Client: How does a nanobody grip a surface that mixes small and oily helix residues with lysines and an exposed strand backbone? That is the problem at this site on a DUF4286 family protein from Porphyromonas gingivalis.

The target is: MVLYNITWVTEAAVEETLIDYLRSTFIPSVVSDGSMHSPALHRIEKGAQEEGVSLALHFFADQSTDIDEYWCGPGAKHIATLIGKFGNRVMGFATTMRRIEL

The starting nanobody is: QVQLQESGGGLVQAGGSLRLSCAASGTTEGISLTGWYRQAPGKEREFVAAILSNGYTLYADSVKGRFTISRDNAKNTVYLQMNSLKPEDTAVYYCAVEESDGGRIISPSYWGQGTQVTVSS

The predicted pose of the binder on its target:
Amino acid sequence: MVLYNITWVTEAAVEETLIDYLRSTFIPSVVSDGSMHSPALHRIEKGAQEEGVSLALHFFADQSTDIDEYWCGPGAKHIATLIGKFGNRVMGFATTMRRIEL
Amino acid sequence: QVQLQESGGGLVQAGGSLRLSCAASGTTEGISLTGWYRQAPGKEREFVAAILSNGYTLYADSVKGRFTISRDNAKNTVYLQMNSLKPEDTAVYYCAVEESDGGRIISPSYWGQGTQVTVSS
């Protein structure tokens, strides 16, 4: 099982609008495509000296090749749509992680 | 670093065509995606089209069938052929590129200054 995490970085004024878009449009679109499942969204806690907002949005896939194929294809359209809406007020960083069973 | 040079914008009658160009220079071997976005006055910026380094193309529904994105690797230039233009296509068109570091960066690293497209009725 492989986790795909997108860290979205934005300013505080944009946070509510971004979360609303993720909840209503981005996440449903990604899940409906069938390769990604079990979405979760978290705000990354920051120290008092840190500014801005970092959100961690993750999905699971069965294999690493499913992640590469999806995000270099249909998933890229969903990301491009989000970037169109938010412009340079949002930055995204992706991390692929393998689940270690506990 | 990547520098982007946009060209090809202008005034055109409805039903006409324009071809936009986005020439990239600098350290271009890391570019994973080149995209076109547009913004009309008083509206939100929207995605138009993109081409990935593997040749995969993406189009917004509003332009599919009318616009074609292509790439000339020898010139490091991406083209947007815009046919059957409508007044609703009037906007500033921006070129943007994503640099890949193993696919980790998934938002544009560089944006062009924009080129105006005006479609008169």

Consultant: Every structure and outcome here is computed, and none rests on binding measurements. Numbering runs sequentially along each chain, without an antibody scheme. The binder's framework and CDR2 cover the target's helical stretch from Cys72 to Lys85, while CDR3 follows the strand from Met91 to Ala94. Each trial makes a substitution in the template, meaning the best design so far.

Client: In the binder's CDR3, Arg104 shares a backbone hydrogen bond with target Ala94. Does Arg104→Leu make the binder stickier?

Consultant: No, it is predicted to be less sticky, with no reliable binding arrangement. Leucine can make the same backbone bond, so that contact doesn't explain the loss.

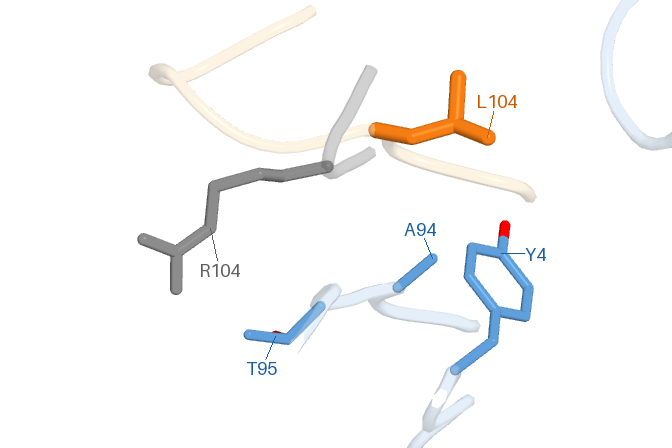
Arg104→Leu near target Tyr4, Ala94 and Thr95, with the old side chain gray, the new one orange and target residues blue. In every panel, a dashed line is a polar contact in that particular model; the text counts only contacts that most of the models share.

Client: Neighboring Gly103 only grazes target Ala94. If Gly103→Leu were built, would it beat the template?

Consultant: Probably not; it should fall short. Its placement on the target is uncertain. The loop may need a bend that glycine adopts more easily.

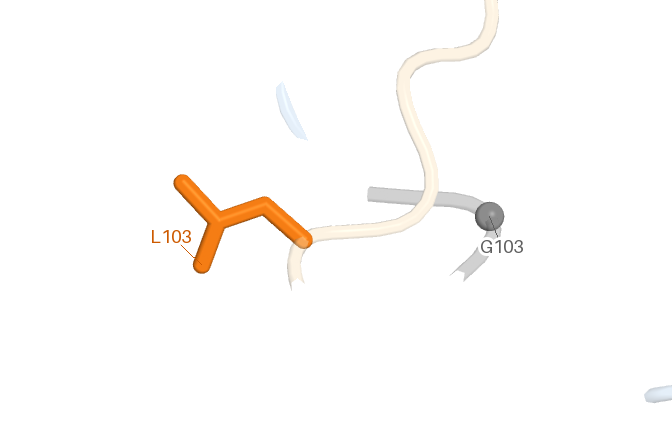
Gly103→Leu, with the variant laid onto the earlier design's pose and no target residue close enough to draw.

Client: Binder Ile105 rests against target Phe93. Would Ile105→Val bind less well?

Consultant: No, about as well, by prediction. Valine still reaches Phe93, suggesting that isoleucine's extra carbon adds little. The template keeps Ile105.

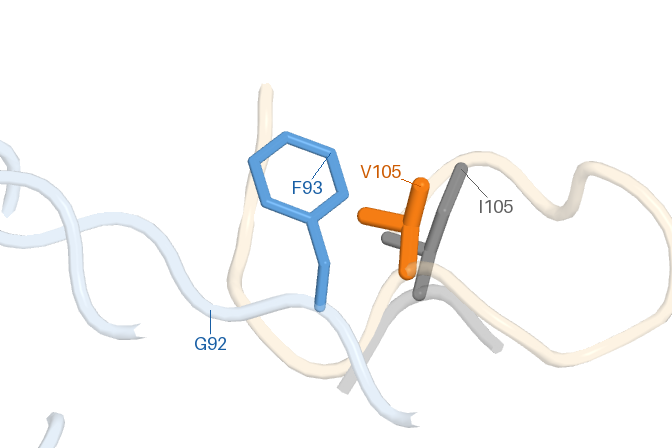
Ile105→Val beside target Gly92 and Phe93.

Client: In CDR2, Tyr56 lies over target Gly73. Is the binder improved by Tyr56→Phe?

Consultant: It appears not; predicted binding worsens, and no convincing complex emerges. Only the hydroxyl is removed, so it may matter, although it has no evident hydrogen-bond partner on the target.

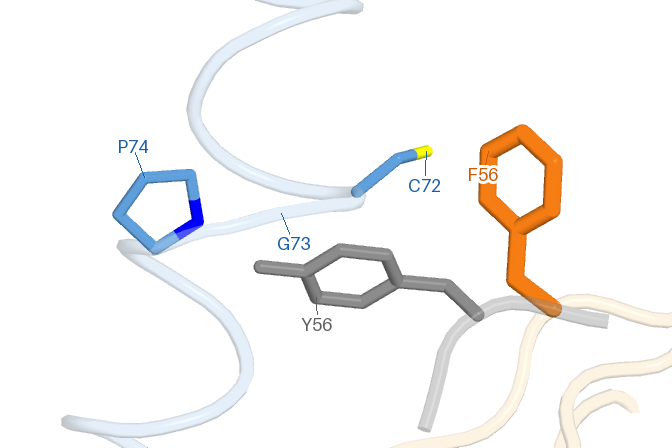
Tyr56→Phe beside target Cys72, Gly73 and Pro74.

Client: Back at binder Arg104, with its backbone bond to target Ala94, would Arg104→Asp be worth keeping?

Consultant: No, computed binding declines, and the docking is again uncertain. Both a neutral and an acidic replacement fare poorly in this template, for reasons the contacts leave open.

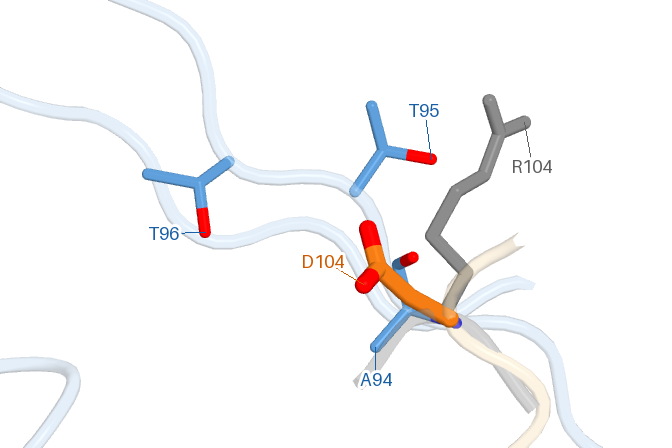
Arg104→Asp near target Ala94, Thr95 and Thr96.

Client: Leu58 in CDR2 leans on target Ala76 and Lys77. Does Leu58→Asp make the binder stickier?

Consultant: No, less sticky in the prediction, with no dependable pose. Despite the nearby positive charge, this spot probably wants a nonpolar partner for the alanine and the lysine's hydrocarbon stem.

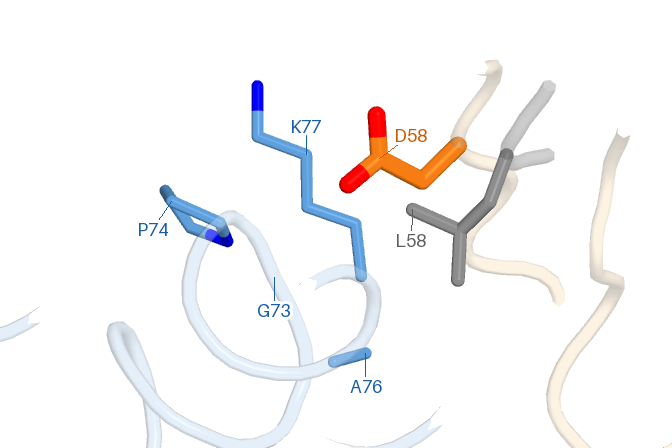
Leu58→Asp among target Gly73, Pro74, Ala76 and Lys77.

Client: Suppose Tyr56→Asp replaced the binder's ring over target Gly73. Would that beat the template?

Consultant: Probably not; it is expected to fall short, and it finds no settled position. A short, charged group is presumably poor cover for the flat patch a glycine leaves.

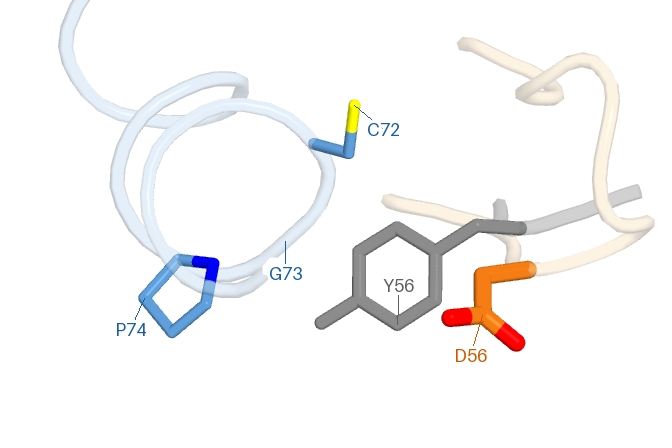
Tyr56→Asp beside target Cys72, Gly73 and Pro74.

Client: Glu98 in CDR3 has no lasting contact with the target. Would Glu98→Leu bind less well?

Consultant: No, it is predicted to bind far better, and it becomes the template. Leucine meets target Ile83, plausibly replacing a charge that was costly to bury beside an oily helix face.

The surroundings shift too. Binder Tyr37 leaves Ile83 to touch target Ala80 and hydrogen-bond to its backbone, and binder Arg45 bonds to the backbone of target Gly84. Binder Ile106 loses target Ile6, and binder Ser107 loses its bond to target Gly92.

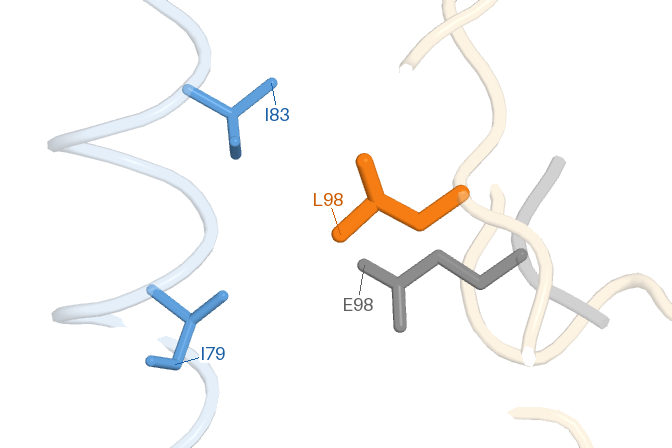
Glu98→Leu beside target Ile79 and Ile83.

Client: In this template, binder Ser109 hydrogen-bonds to target Asn88 through both backbone and side chain. Is Ser109→Pro an improvement?

Consultant: It appears not; modelled binding worsens. Proline touches target Ile83, and binder Ile106 and Pro108 gain contacts, but framework Phe47 and Trp111 lose some on the helix. Proline has neither a backbone NH nor a hydroxyl, so losing the Asn88 bonds is a likely cost.

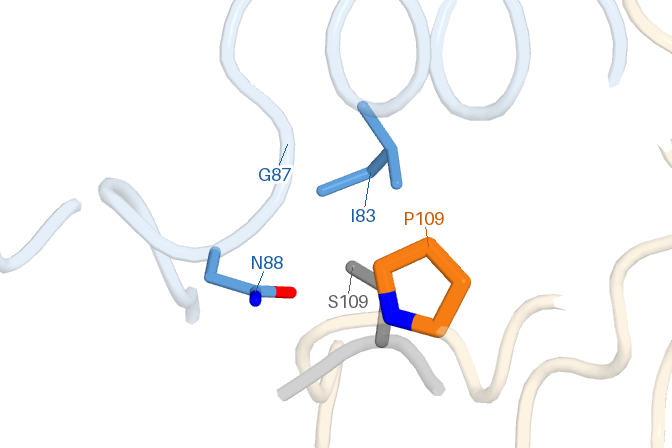
Ser109→Pro near target Ile83, Gly87 and Asn88.

Client: Leu33 in CDR1 just brushes target Ala76 and Ala80. Would Leu33→Ser be worth adopting?

Consultant: No, predicted binding declines sharply. Serine makes no steady contact. Although CDR3 picks up target Trp71 and Gly87, binder Ser109 loses a bond to Asn88, and Phe47 and Trp111 lose helix contacts. Leu33 may brace the surrounding binding surface.

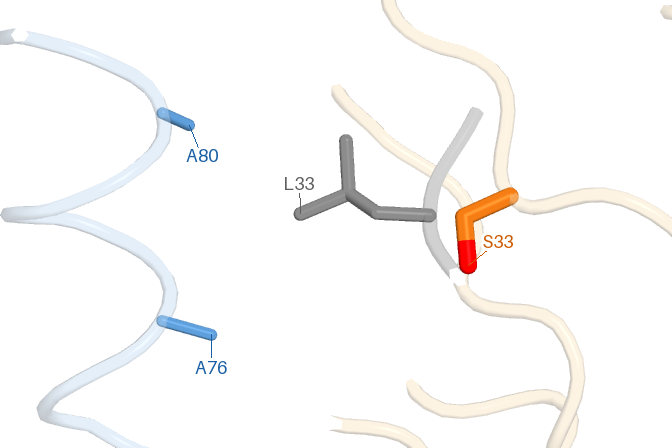
Leu33→Ser near target Ala76 and Ala80.

Client: The backbone of binder Tyr59 hydrogen-bonds to target Lys77. Does Tyr59→Leu make the binder stickier?

Consultant: No, it is predicted to be much less sticky. The bond survives, so the contacts offer no explanation. Perhaps the ring supports the nanobody's own fold.

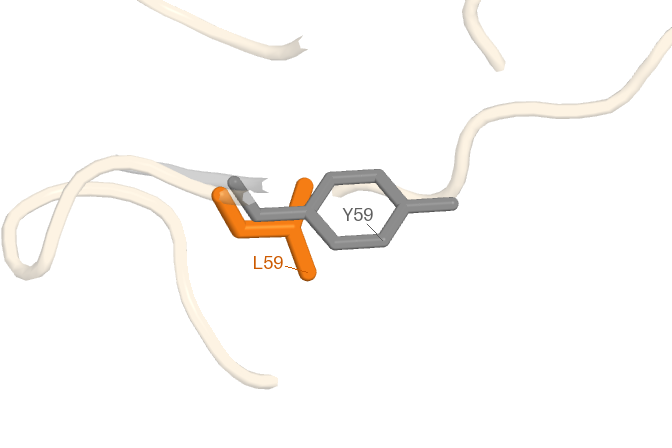
Tyr59→Leu, with no target residue close enough to draw.

Client: Binder Ser107 now only skims target Met91 and Gly92. If Ser107→Glu were built, would it outdo the template?

Consultant: Probably not; it should bind less well. Glutamate makes fuller contact with Met91, but holding a charge against that nonpolar side chain may cost more than it returns.

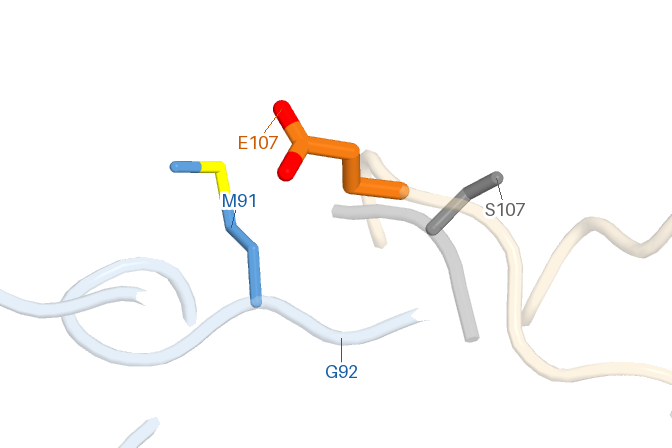
Ser107→Glu beside target Met91 and Gly92.

Client: Binder Tyr56 now covers target Gly73 and Pro74. Would Tyr56→Asn bind less well?

Consultant: Yes, far less well, the prediction says. Asparagine merely grazes target Cys72, and binder Asn54 loses its bond to that residue's backbone. Taken with the phenylalanine and aspartate results, this suggests the position needs the whole tyrosine, both ring and hydroxyl.

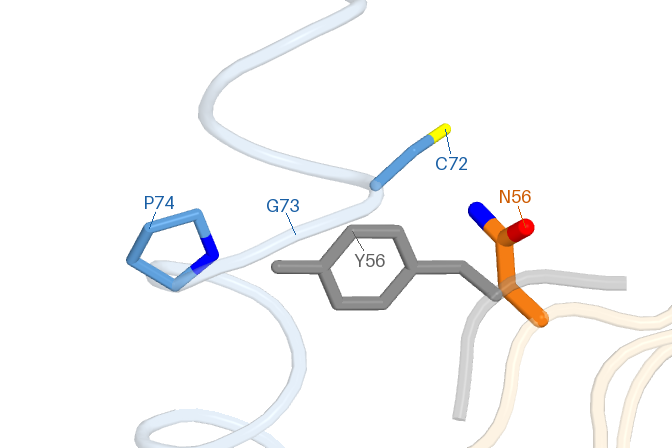
Tyr56→Asn beside target Cys72, Gly73 and Pro74.

Client: Binder Leu98 sits against target Ile83. Is the design improved by Leu98→Phe?

Consultant: It appears not; predicted binding is much worse, and no trustworthy pose remains. Phenylalanine is also nonpolar, so its larger, rigid ring probably fits the space poorly.

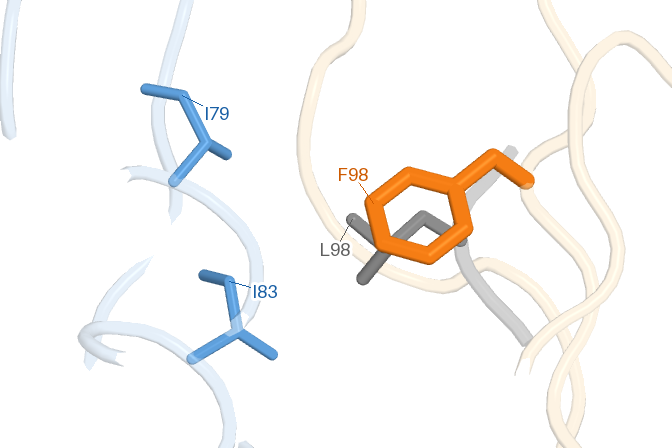
Leu98→Phe beside target Ile79 and Ile83.

Client: Pro108 in CDR3 contacts target Met91. If Pro108→Lys were adopted, would it be worth keeping?

Consultant: Yes, predicted binding improves, and this becomes the template, with Leu98 retained. Lysine itself only brushes target Asn88, but binder Ile106 gains contact with target Ile83. Removing proline's constraint may let the loop settle against the helix. That contact alone is no guarantee, since it also appears with Ser109→Pro.

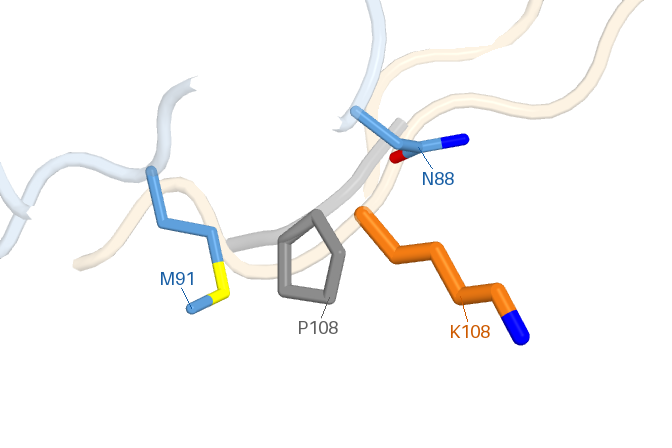
Pro108→Lys near target Asn88 and Met91.

Client: Binder Arg104 now lies in light contact with target Phe93 and Ala94. Does Arg104→Val make the binder stickier?

Consultant: No, about equally sticky as modelled, so arginine stays. Valine nestles against Phe93 without a net gain. Arginine seems dispensable here, but the leucine and aspartate trials use the starting template, so the difference could reflect either the side chain or its setting.

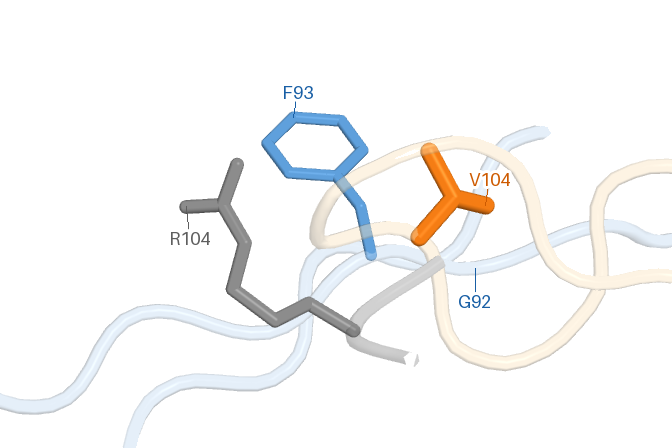
Arg104→Val near target Gly92 and Phe93, with the old binder laid onto the new pose.

Client: Binder Ser109 still has its hydrogen bonds to target Asn88. Would a Ser109→His variant beat the template?

Consultant: Probably not; it is expected to fall short. Histidine touches target Ile83, Gly87 and Asn88, hydrogen-bonding to Asn88 and the Gly87 backbone. Yet Ser109's backbone bond is gone, and binder Ile106 loses Ile83. As with proline, the new contacts seem not to replace serine's compact fit.

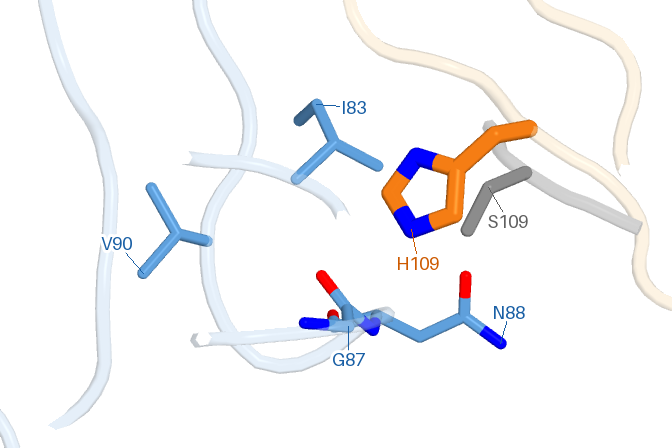
Ser109→His among target Ile83, Gly87, Asn88 and Val90.

Client: Asn54 in CDR2 hydrogen-bonds to the backbone of target Cys72. Would Asn54→Lys bind less well?

Consultant: Yes, much less well in the prediction. Lysine finds no steady partner, and binder Tyr56 loses target Pro74, although binder Ile105 gains target Ile6 and Ile79. The short amide probably pins this end of CDR2 in a way a long, flexible chain cannot.

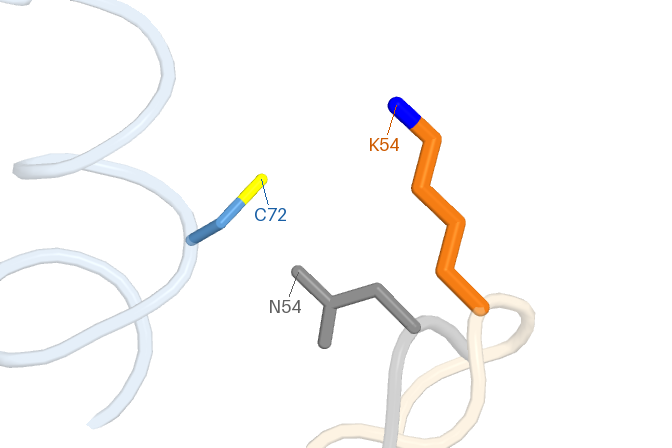
Asn54→Lys near target Cys72.

Client: Binder Leu98 now touches both Ala80 and Ile83 on the target. Is Leu98→Arg an improvement?

Consultant: It appears not; computed binding worsens greatly. Arginine keeps Ile83 but not Ala80. Binder Ile106 gains contact with target Gly92, while Phe47, Asn54 and Tyr56 lose their holds on target Lys77, Cys72 and Pro74, respectively. With glutamate and phenylalanine also inferior, the pocket seems to want a medium-sized, uncharged side chain.

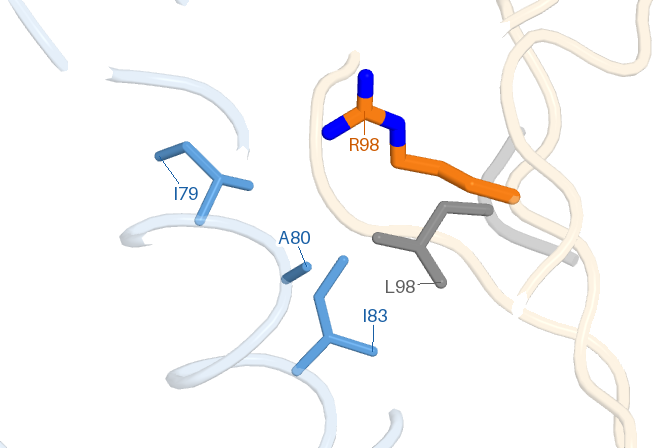
Leu98→Arg beside target Ile79, Ala80 and Ile83.

Client: Which design comes out best overall?

Consultant: The one carrying Glu98→Leu and Pro108→Lys. It is predicted to bind far better than the start, with a confidently modelled interface.

Its sequence is: QVQLQESGGGLVQAGGSLRLSCAASGTTEGISLTGWYRQAPGKEREFVAAILSNGYTLYADSVKGRFTISRDNAKNTVYLQMNSLKPEDTAVYYCAVLESDGGRIISKSYWGQGTQVTVSS

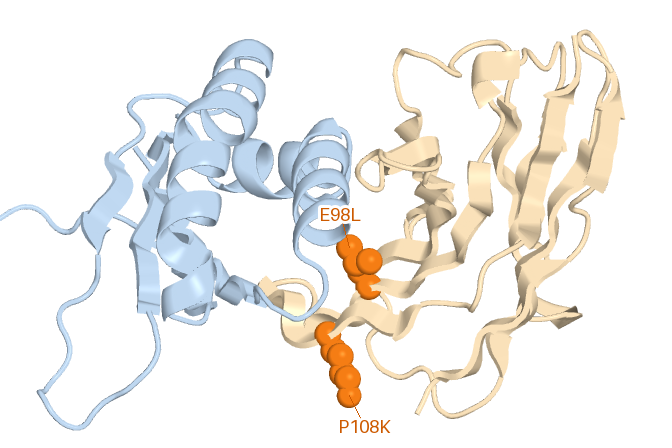
The whole final complex, with the target pale blue, the binder pale orange and the side chains that differ from the start as orange spheres.

Client: So what does this target want from a binder?

Consultant: The predictions favor nonpolar cover for its helix. Binder Leu98 fits against target Ala80 and Ile83, with Tyr37, Phe47, Ile106 and Trp111 along the same face. Leu52, Leu58 and the full Tyr56 cover the end from target Cys72 to Lys77.

Around that core, they favor short polar side chains: binder Asn54 for the Cys72 backbone and Ser109 for Asn88. Binder Glu44 and Asp61 form salt bridges with target Lys85 and Lys77, and Ile106 pairs backbone to backbone with target Gly92, though no trial tests these. Binder position 105 accepts isoleucine or valine against Phe93, and 108 does better with lysine than proline.

The predictions argue against charge or an aromatic ring at binder position 98, acids at 56, 58 or 107, and longer side chains at 54 or 109. They also favor keeping Leu33, Tyr59 and Gly103, which may shape the binder even though their side chains, or glycine's lack of one, contribute little direct contact.